Designing a nanobody against a Streptomyces H-type lectin domain

The target is an H-type lectin domain-containing protein from Streptomyces.

Target sequence: MASVTHFHYEFSDSNGFAPGTSRGFFFGPYAWNQSAVLVNAHPFDASGSDRTLVVTEVRRRTTPDQFVEITVRNTGRDTMYIWYVELGLISP

Starting nanobody, numbered sequentially along the chain: QVQLVESGGGLVQAGGSLRLSCAASERTFRRYPMGWFRQAPGKEREFVAAINWSGDFTDYADSVKGRFTISRDNNKNTISLQMNSLKPEDTAVYYCAATRGNADVHQERFYKHWGQGTQVTVSS

Predicted structure:
């Protein structure tokens, strides 16, 4: 029987997350025995088509604790000052 | 309690190289990313590079990609920054820092422990 625990993380940067750039994010530790990680990054306000974030890498470390490491790229045309990362941790 | 100590700074001519080292006094924070920041006179402190415990996650500021390499030595409890093809624009105080908890590795506000800094001066 699987369950999902969802984490919502808010980020802000007054210097901005510029178009065409990437950043690393690090989350954890989480309870070990997680079977899968789902991750999404999204703008605070996506009302314009110029605000797009892509998770380009997901790395999962499980020893001794579970950490999630990701790379996010701003593929839109707008600099972003507020954005979110959503993690779904699936337990068996 | 956690102490981070930088070394290896100095004066070098443009095109030269330097290697910075950072020794950490305690092992428990090592499971979180560590990194290097720098601050030039009159400017805000900026991200340079970050590395995780295993060394298989690294991240670099665009301005240093291809010239700087962050690395770690688990036996000496150190991280290092190899700086090649140095430019006058690289002149700054370089700080070693460590995160704790969840982090955007580019933002200094997520780094909770900092070294005293080491001066790097690149003459033209």
């Amino acid at each position: 029987m699987a369950s999902v625990t969802h984490f919502h993380y808010e980020f802000s940067d007054s210097n901005g997350f510029a178009p065409g750039t990437s950043r690393g994010f690090f989350f954890g530790p989480y309870a070990w025995n997680q079977s899968a990680v789902l991750v999404n990054a999204h703008p605070f306000d996506a009302s314009g088509s110029d605000r797009t974030l892509v998770v380009t890498e997901v790395r999962r470390r499980t020893t001794p604790d579970q950490f999630v490491e990701i790379t996010v790229r701003n593929t839109g045309r707008d600099t972003m000052y507020i954005w979110y990362v959503e993690l779904g941790l699936i337990s068996p | 309690q956690v102490q981070l100590v930088e070394s290896g700074g100095g004066l070098v001519q443009a095109g030269g190289s330097l290697r910075l080292s950072c020794a950490a006094s305690e092992r428990t924070f090592r499971r979180y990313p560590m990194g290097w920041f720098r601050q030039a006179p009159g400017k805000e402190r900026e991200f340079v590079a970050a590395i995780n415990w295993s060394g298989d996650f690294t991240d670099y500021a665009d301005s240093v990609k291809g010239r700087f390499t962050i690395s770690r030595d688990n036996n000496k409890n150190t991280i290092s920054l190899q700086m090649n093809s140095l430019k006058p624009e690289d002149t700054a105080v370089y700080y070693c820092a460590a995160t704790r908890g969840n982090a955007d590795v580019h933002q200094e506000r997520f780094y909770k422990h900092w070294g005293q800094g080491t001066q790097v001066t690149v003459s033209s």

Every structure and outcome here is a model's prediction, and none comes from a lab measurement.

Q: Would you expect R31L, P33W and D104V together to help this binder engage the target?

A: No, they are predicted to hinder it severely. In the starting design, our first working design, Arg31 in CDR1 forms a salt bridge with target Asp65, and Pro33 rests on target Phe26. Asp104 in CDR3 lies against target Phe11 and Phe25 and pairs with target Arg23. The mutant gives up both salt bridges and cannot be placed reliably on the target, so the changes can't be judged separately.

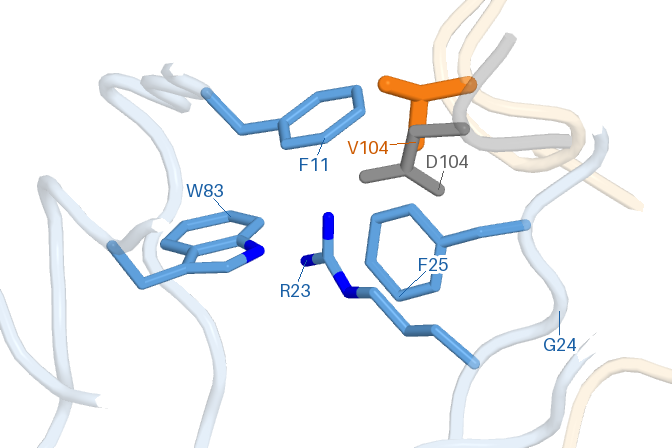
D104V laid onto the earlier design's pose near target Phe11, Arg23 and Phe25, with the old side chain gray, the new one orange and target residues blue. Throughout, dashed lines are the polar contacts of just the one model drawn; only those that persist from model to model count as bonds in the text.

Q: Would passing over R31F with P33A mean missing a better binder?

A: No, predicted binding declines. Phe31 leans on target Pro64 but lacks arginine's salt bridge and its backbone hydrogen bond to target Arg61. Ala33 still reaches target Phe26, while the binder's Tyr32 loses target Phe67. The new ring may be poor compensation for those losses, though either change could be responsible.

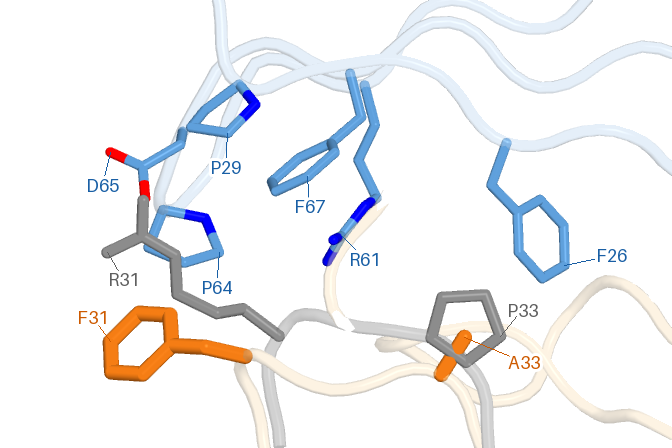
R31F and P33A with target Phe26, Pro64, Asp65 and Phe67.

Q: Is the mutant with P33G, R109K and F110L worse at binding than the working design?

A: Yes, it is predicted to be far worse. In CDR3, Arg109 hydrogen-bonds to the backbone of target Ser12, and Phe110 sits against target Phe11. Those substitutions look conservative, but they remove a guanidinium group and an aromatic ring, while Gly33 takes away the side chain facing target Phe26. No dependable pose emerges to show which matters most.

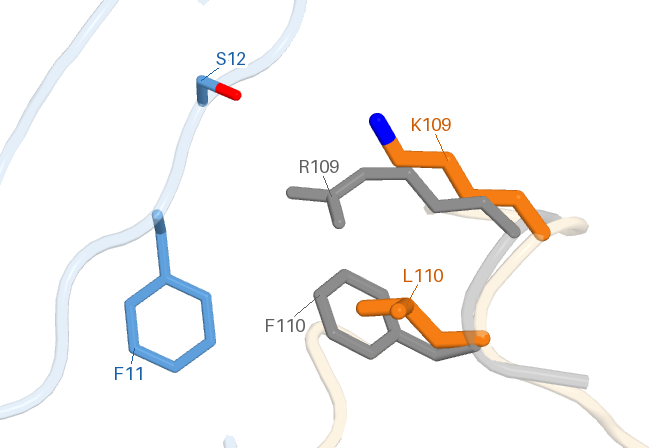
R109K and F110L beside target Phe11 and Ser12.

Q: Is binding lost with N52G?

A: No, predicted binding improves. Asn52 in CDR2 presses on target Glu69 and hydrogen-bonds to it, whereas glycine only grazes it. In exchange, the binder's Trp53 gains a backbone hydrogen bond to that glutamate, its Asp56 no longer sits close to the like charge, and its Arg31 meets target Pro64. Removing the side chain probably lets the loop settle more comfortably. This mutant becomes the working design.

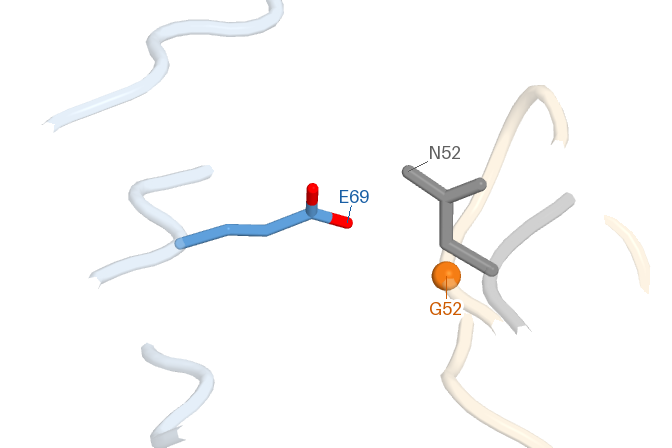
N52G next to target Glu69.

Q: Would you expect D104P to help the binder engage the target?

A: No, modelled engagement falls sharply, with no trustworthy pose. Proline cannot reproduce the aspartate's salt bridge to target Arg23. It also constrains the backbone between binder residues 103 and 105, which make main-chain hydrogen bonds with target Phe26 and Gly24. Lost charge and a distorted loop are both plausible causes.

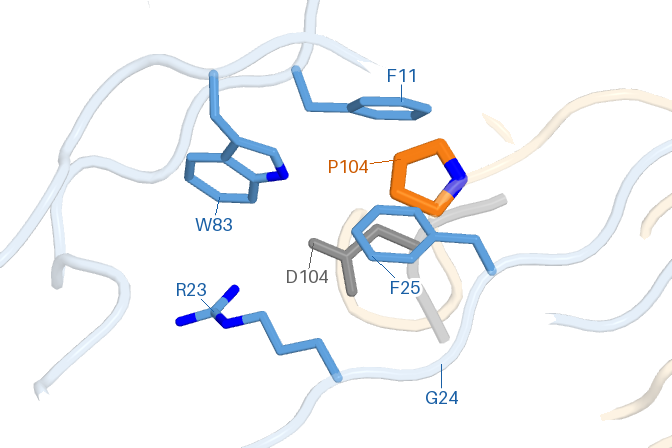
D104P among target Phe11, Arg23, Phe25 and Trp83.

Q: If we leave Y32R with F110V off the panel, do we miss a better binder?

A: No, predicted binding drops a long way. The binder's Tyr32 lies against target Phe26 and Phe67, and its Phe110 against target Phe11. Neither replacement keeps a consistent contact. These aromatic patches seem to suit ring partners, although the two losses can't be weighed separately.

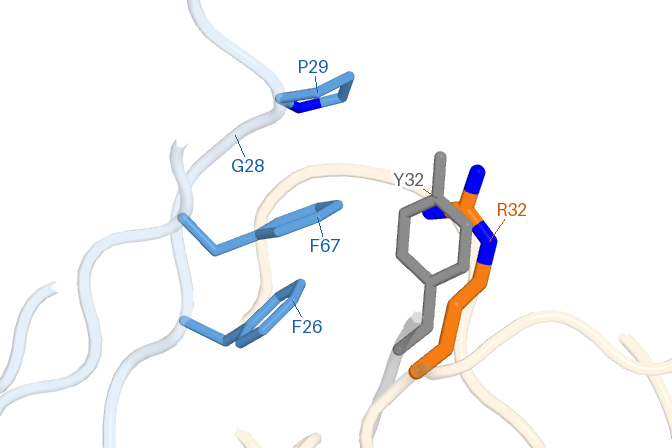
Y32R near target Phe26 and Phe67.

Q: Does G101H with D104L bind worse than the working design?

A: Yes, much worse in the prediction, and the model cannot settle on a complex. Gly101 in CDR3 just brushes target Phe26 and Gly28, where histidine may not fit. Leucine at 104 might seem suited to the nearby target phenylalanines, but it offers no charge to target Arg23.

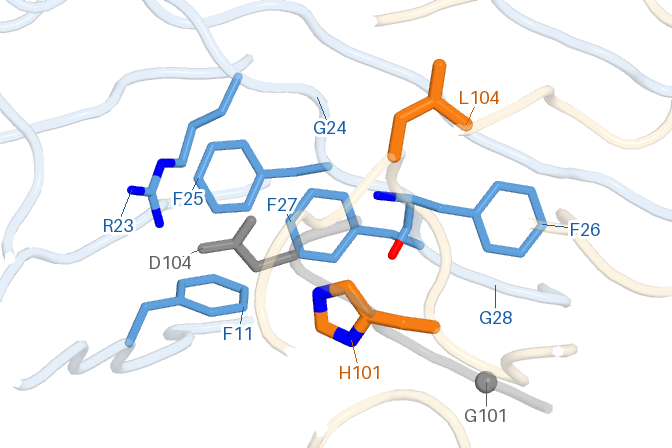
D104L and G101H laid onto the earlier design's pose near target Phe11, Arg23, Phe25, Phe26 and Gly28.

Q: Is binding lost with F57E, G101F and Q107R?

A: Yes, computed binding declines steeply. The binder's Phe57 in CDR2 covers target Gly24 and Glu69, so glutamate there could bring two negative charges together. The mutant also adds bulk at 101 and replaces Gln107, which hydrogen-bonds to the backbone of target Ser12 and touches target Asp13. Without a credible pose, all three changes remain suspects.

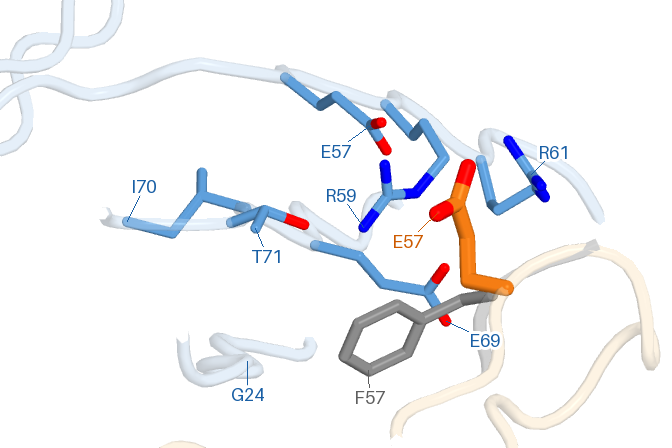
F57E laid onto the earlier design's pose near target Gly24, Glu57, Arg59 and Glu69.

Q: Would you expect R31L with N102G to help engagement?

A: No, the pair is predicted to hinder it badly, leaving the binder's position uncertain. In the working design, Arg31 touches target Pro64, while Asn102 in CDR3 nestles against target Tyr9 and Phe27 and hydrogen-bonds to the backbone of target Gly28. Glycine removes that side chain and may loosen the loop, but its effect is tangled with that of Leu31.

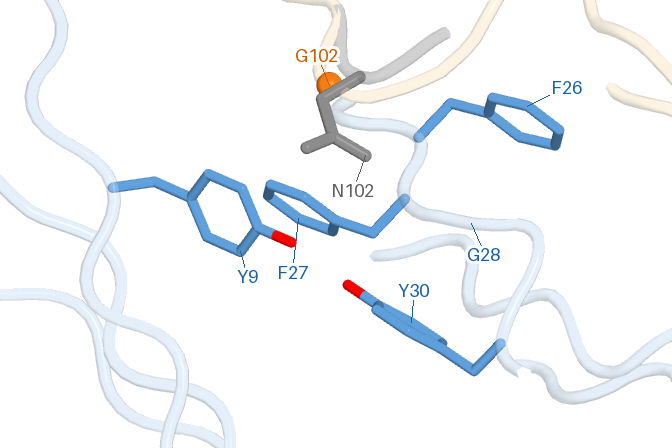
N102G near target Tyr9, Phe27 and Gly28.

Q: Would dropping N102D mean missing a better binder?

A: No, it is predicted to bind about the same. Aspartate has nearly the shape of asparagine and keeps the contacts with target Tyr9, Phe27 and Gly28, which suggests the site tolerates a negative charge. Elsewhere, the binder's Trp53 picks up target Phe26 and Arg60 while its Arg31 leaves target Pro64. The working design keeps Asn102.

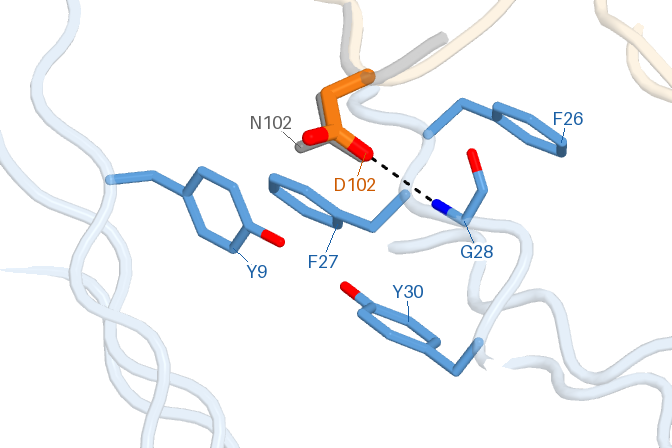
N102D with target Tyr9, Phe27 and Gly28.

Q: Is the P33V mutant a worse binder than the working design?

A: Yes, it is predicted to be worse. Valine touches target Phe26 just as proline does, but its neighbours shift. The binder's Tyr32 loses Phe26, and its Trp53 and Phe57 lose their hydrogen bond and packing, respectively, with target Glu69. New contacts from binder Trp53 and Val105 don't compensate. Proline's rigid ring may help position the surrounding loops, which would fit the poor showing of every mutant that replaces it.

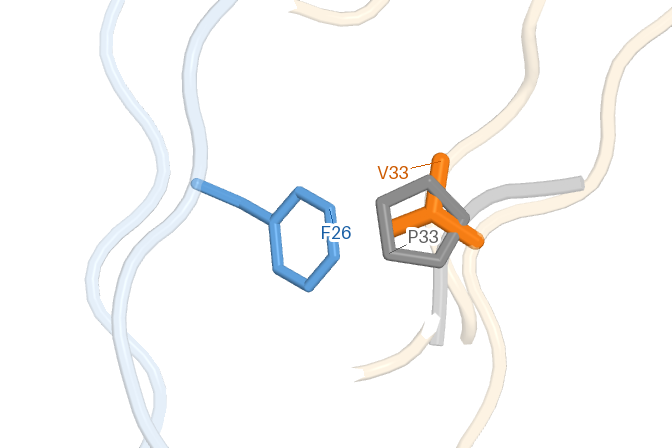
P33V against target Phe26.

Q: Is binding lost with G52R and H106Y?

A: Yes, predicted binding declines. Arg52 makes a salt bridge with target Glu69, and Tyr106 in CDR3 rests on target Arg23 as histidine did. However, the binder's Phe57 loses target Gly24, and its Asp59 loses target Arg23. A long side chain at 52 may disturb CDR2 more than the salt bridge is worth, though the tyrosine could contribute too.

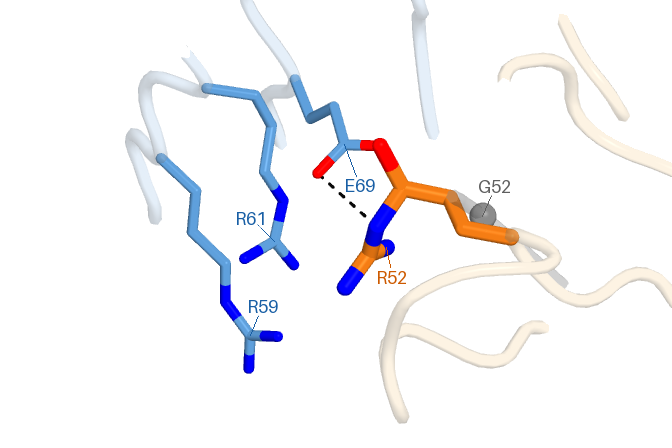
G52R with target Arg59, Arg61 and Glu69.

Q: Would you expect F57R with D104I to help the binder engage?

A: No, predicted engagement is far poorer, and no convincing complex forms. Arginine at 57 could in principle pair with target Glu69, but it sacrifices the ring lying on target Gly24 and may be repelled by target Arg59. Isoleucine at 104 once more removes the charged partner of target Arg23.

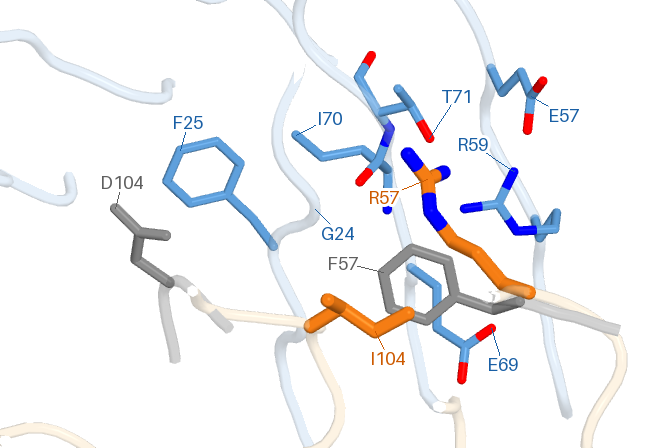
F57R and D104I laid onto the earlier design's pose near target Gly24, Phe25, Arg59 and Glu69.

Q: Would setting D56G aside cost us a better binder?

A: No, its predicted binding is about the same. Asp56 in CDR2 has no persistent target contact in this working design, and glycine only skims target Arg59, so there is probably little to lose or gain. The binder's Arg31 also slips off target Pro64. Asp56 stays.

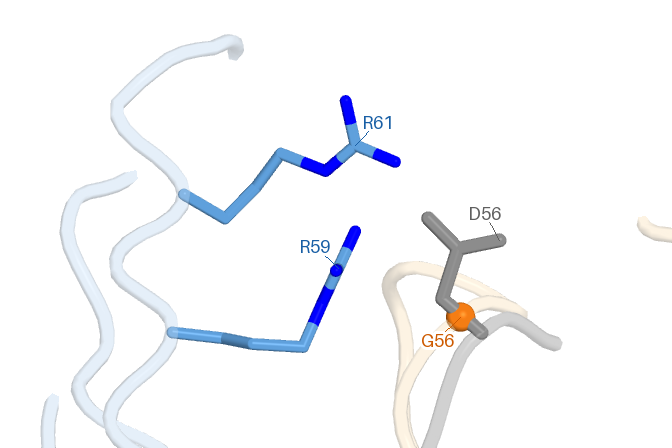
D56G near target Arg59 and Arg61.

Q: Is R31I with D59Q worse at binding than the working design?

A: No, it is predicted to be better. Ile31 lies against target Phe67, a natural partner for a hydrophobic side chain, where arginine touched target Pro64. Gln59 in CDR2 gives up aspartate's contact with target Arg23 but keeps the hydrogen bond to the backbone of target Gly24, packs against that residue and adds a hydrogen bond to target Thr71. Its extra length probably helps it span both. Neither change is tested alone, and both enter the working design.

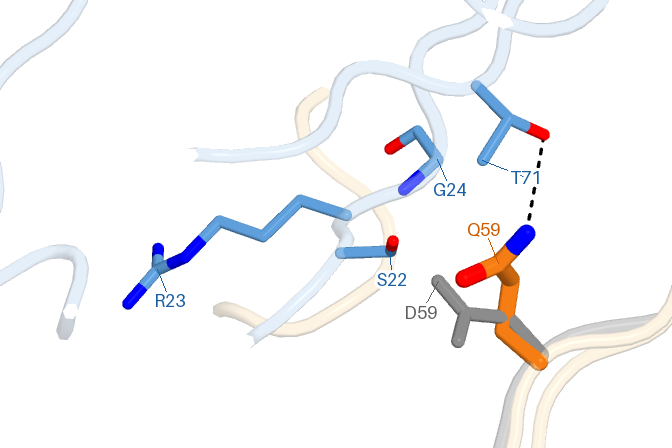
D59Q with target Arg23, Gly24 and Thr71.

Q: Is binding lost with G52K, W53Y and F57Y?

A: Yes, the predicted loss is large. Lys52 presses on target Glu69. Tyr53 keeps target Arg61 but loses tryptophan's contact with target Phe67 and the backbone hydrogen bond to Glu69. Tyr57 moves to target Glu57 and Thr71, leaving target Gly24, Arg59, Glu69 and Ile70, and the binder's Gln59 loses its hydrogen bond to Gly24. CDR2 appears displaced, perhaps by renewed bulk at 52, though no single change can be blamed.

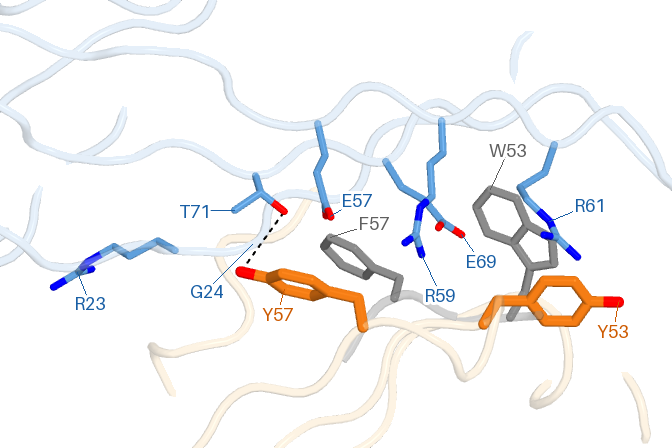
F57Y and W53Y near target Gly24, Glu57, Arg61, Glu69 and Thr71.

Q: Would you expect F57M with D104L to help engagement?

A: No, they should hinder it greatly, according to a prediction that yields no reliable pose. Methionine is hydrophobic but lacks the flat face that the binder's Phe57 spreads over target Gly24, Arg59, Glu69 and Ile70. Leu104 again cannot pair with target Arg23, and that alone might be enough.

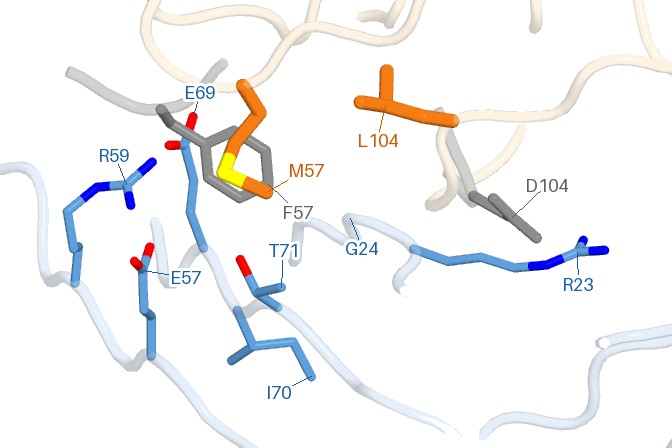
F57M and D104L laid onto the earlier design's pose near target Arg23, Gly24, Arg59, Glu69 and Ile70.

Q: Would passing over W53Y, S54Y and V105S mean missing a better binder?

A: Yes, predicted binding improves, and all three join the working design. Tyr53 lies against target Phe26, Phe67 and Glu69 and keeps the backbone hydrogen bond to Glu69. Position 54, where serine had no lasting contact, takes over the packing on target Arg61, touches Phe67 and hydrogen-bonds to the backbone of target Thr63. In CDR3, Ser105 keeps valine's main-chain bond to target Gly24, adds another hydrogen bond there and reaches Phe26. These gains apparently outweigh binder Tyr32 losing Phe26 and binder Asn102 losing target Phe27 and Gly28. W53Y also appeared in a much poorer mutant, so the credit belongs to the combination.

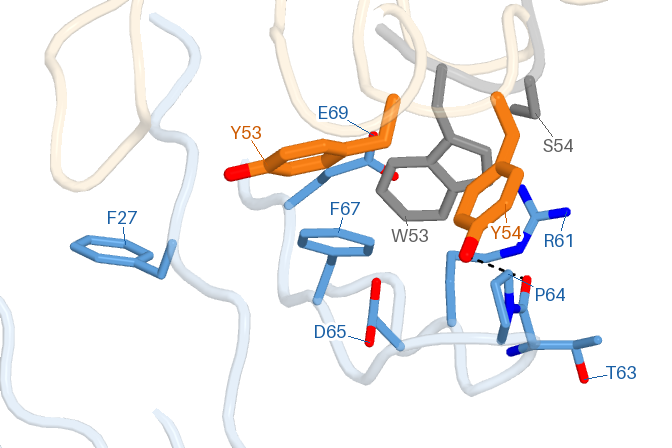
W53Y and S54Y with target Arg61, Thr63, Phe67 and Glu69.

That mutant is the best design overall. It carries R31I, N52G, W53Y, S54Y, D59Q and V105S, has a confidently modelled interface, and is predicted to bind far better than the start.

Final sequence: QVQLVESGGGLVQAGGSLRLSCAASERTFRIYPMGWFRQAPGKEREFVAAIGYYGDFTQYADSVKGRFTISRDNNKNTISLQMNSLKPEDTAVYYCAATRGNADSHQERFYKHWGQGTQVTVSS

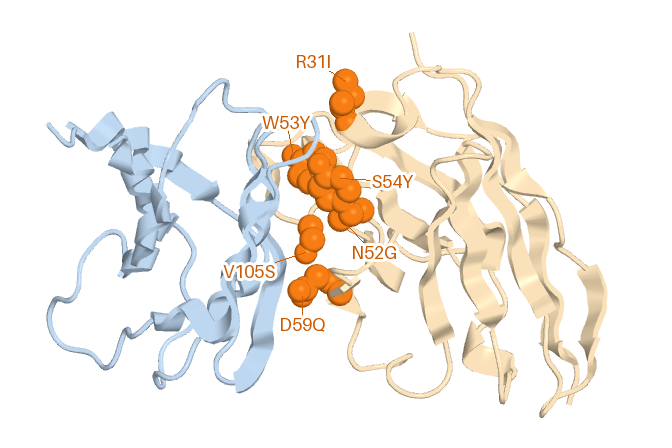
The whole final complex, with the target pale blue, the binder pale orange and side chains that differ from the start as orange spheres.

So what does this target want? The predictions favor a CDR3 that pairs its backbone with target Gly24 and Phe26, using small residues such as Ala103 and Ser105. Between them belongs Asp104, facing target Arg23, since every mutant with a hydrophobic residue or proline there fares far worse. Binder position 102 accepted asparagine or aspartate where the two were compared. Gln107 and Arg109 supply hydrogen bonds to target Ser12, and Phe110 supplies a ring for target Phe11.

In CDR2, the predictions favor glycine at 52, aromatic residues at 53, 54 and 57 to cover the surface around target Phe26, Arg61, Phe67 and Glu69, and a glutamine at 59 that reaches target Gly24 and Thr71. In CDR1, they favor keeping Pro33 on target Phe26, with Ile31 against target Phe67. Leucine and phenylalanine at 31 appear only in poorer mutants, so hydrophobicity alone is no guarantee.

The clearest things to avoid are proline at binder position 104 and valine at 33, each predicted to hurt on its own. Long basic side chains at 52, bulk at 101 and replacing Tyr32, Phe57 or Phe110 also look unfavorable, although that evidence comes only from combined changes.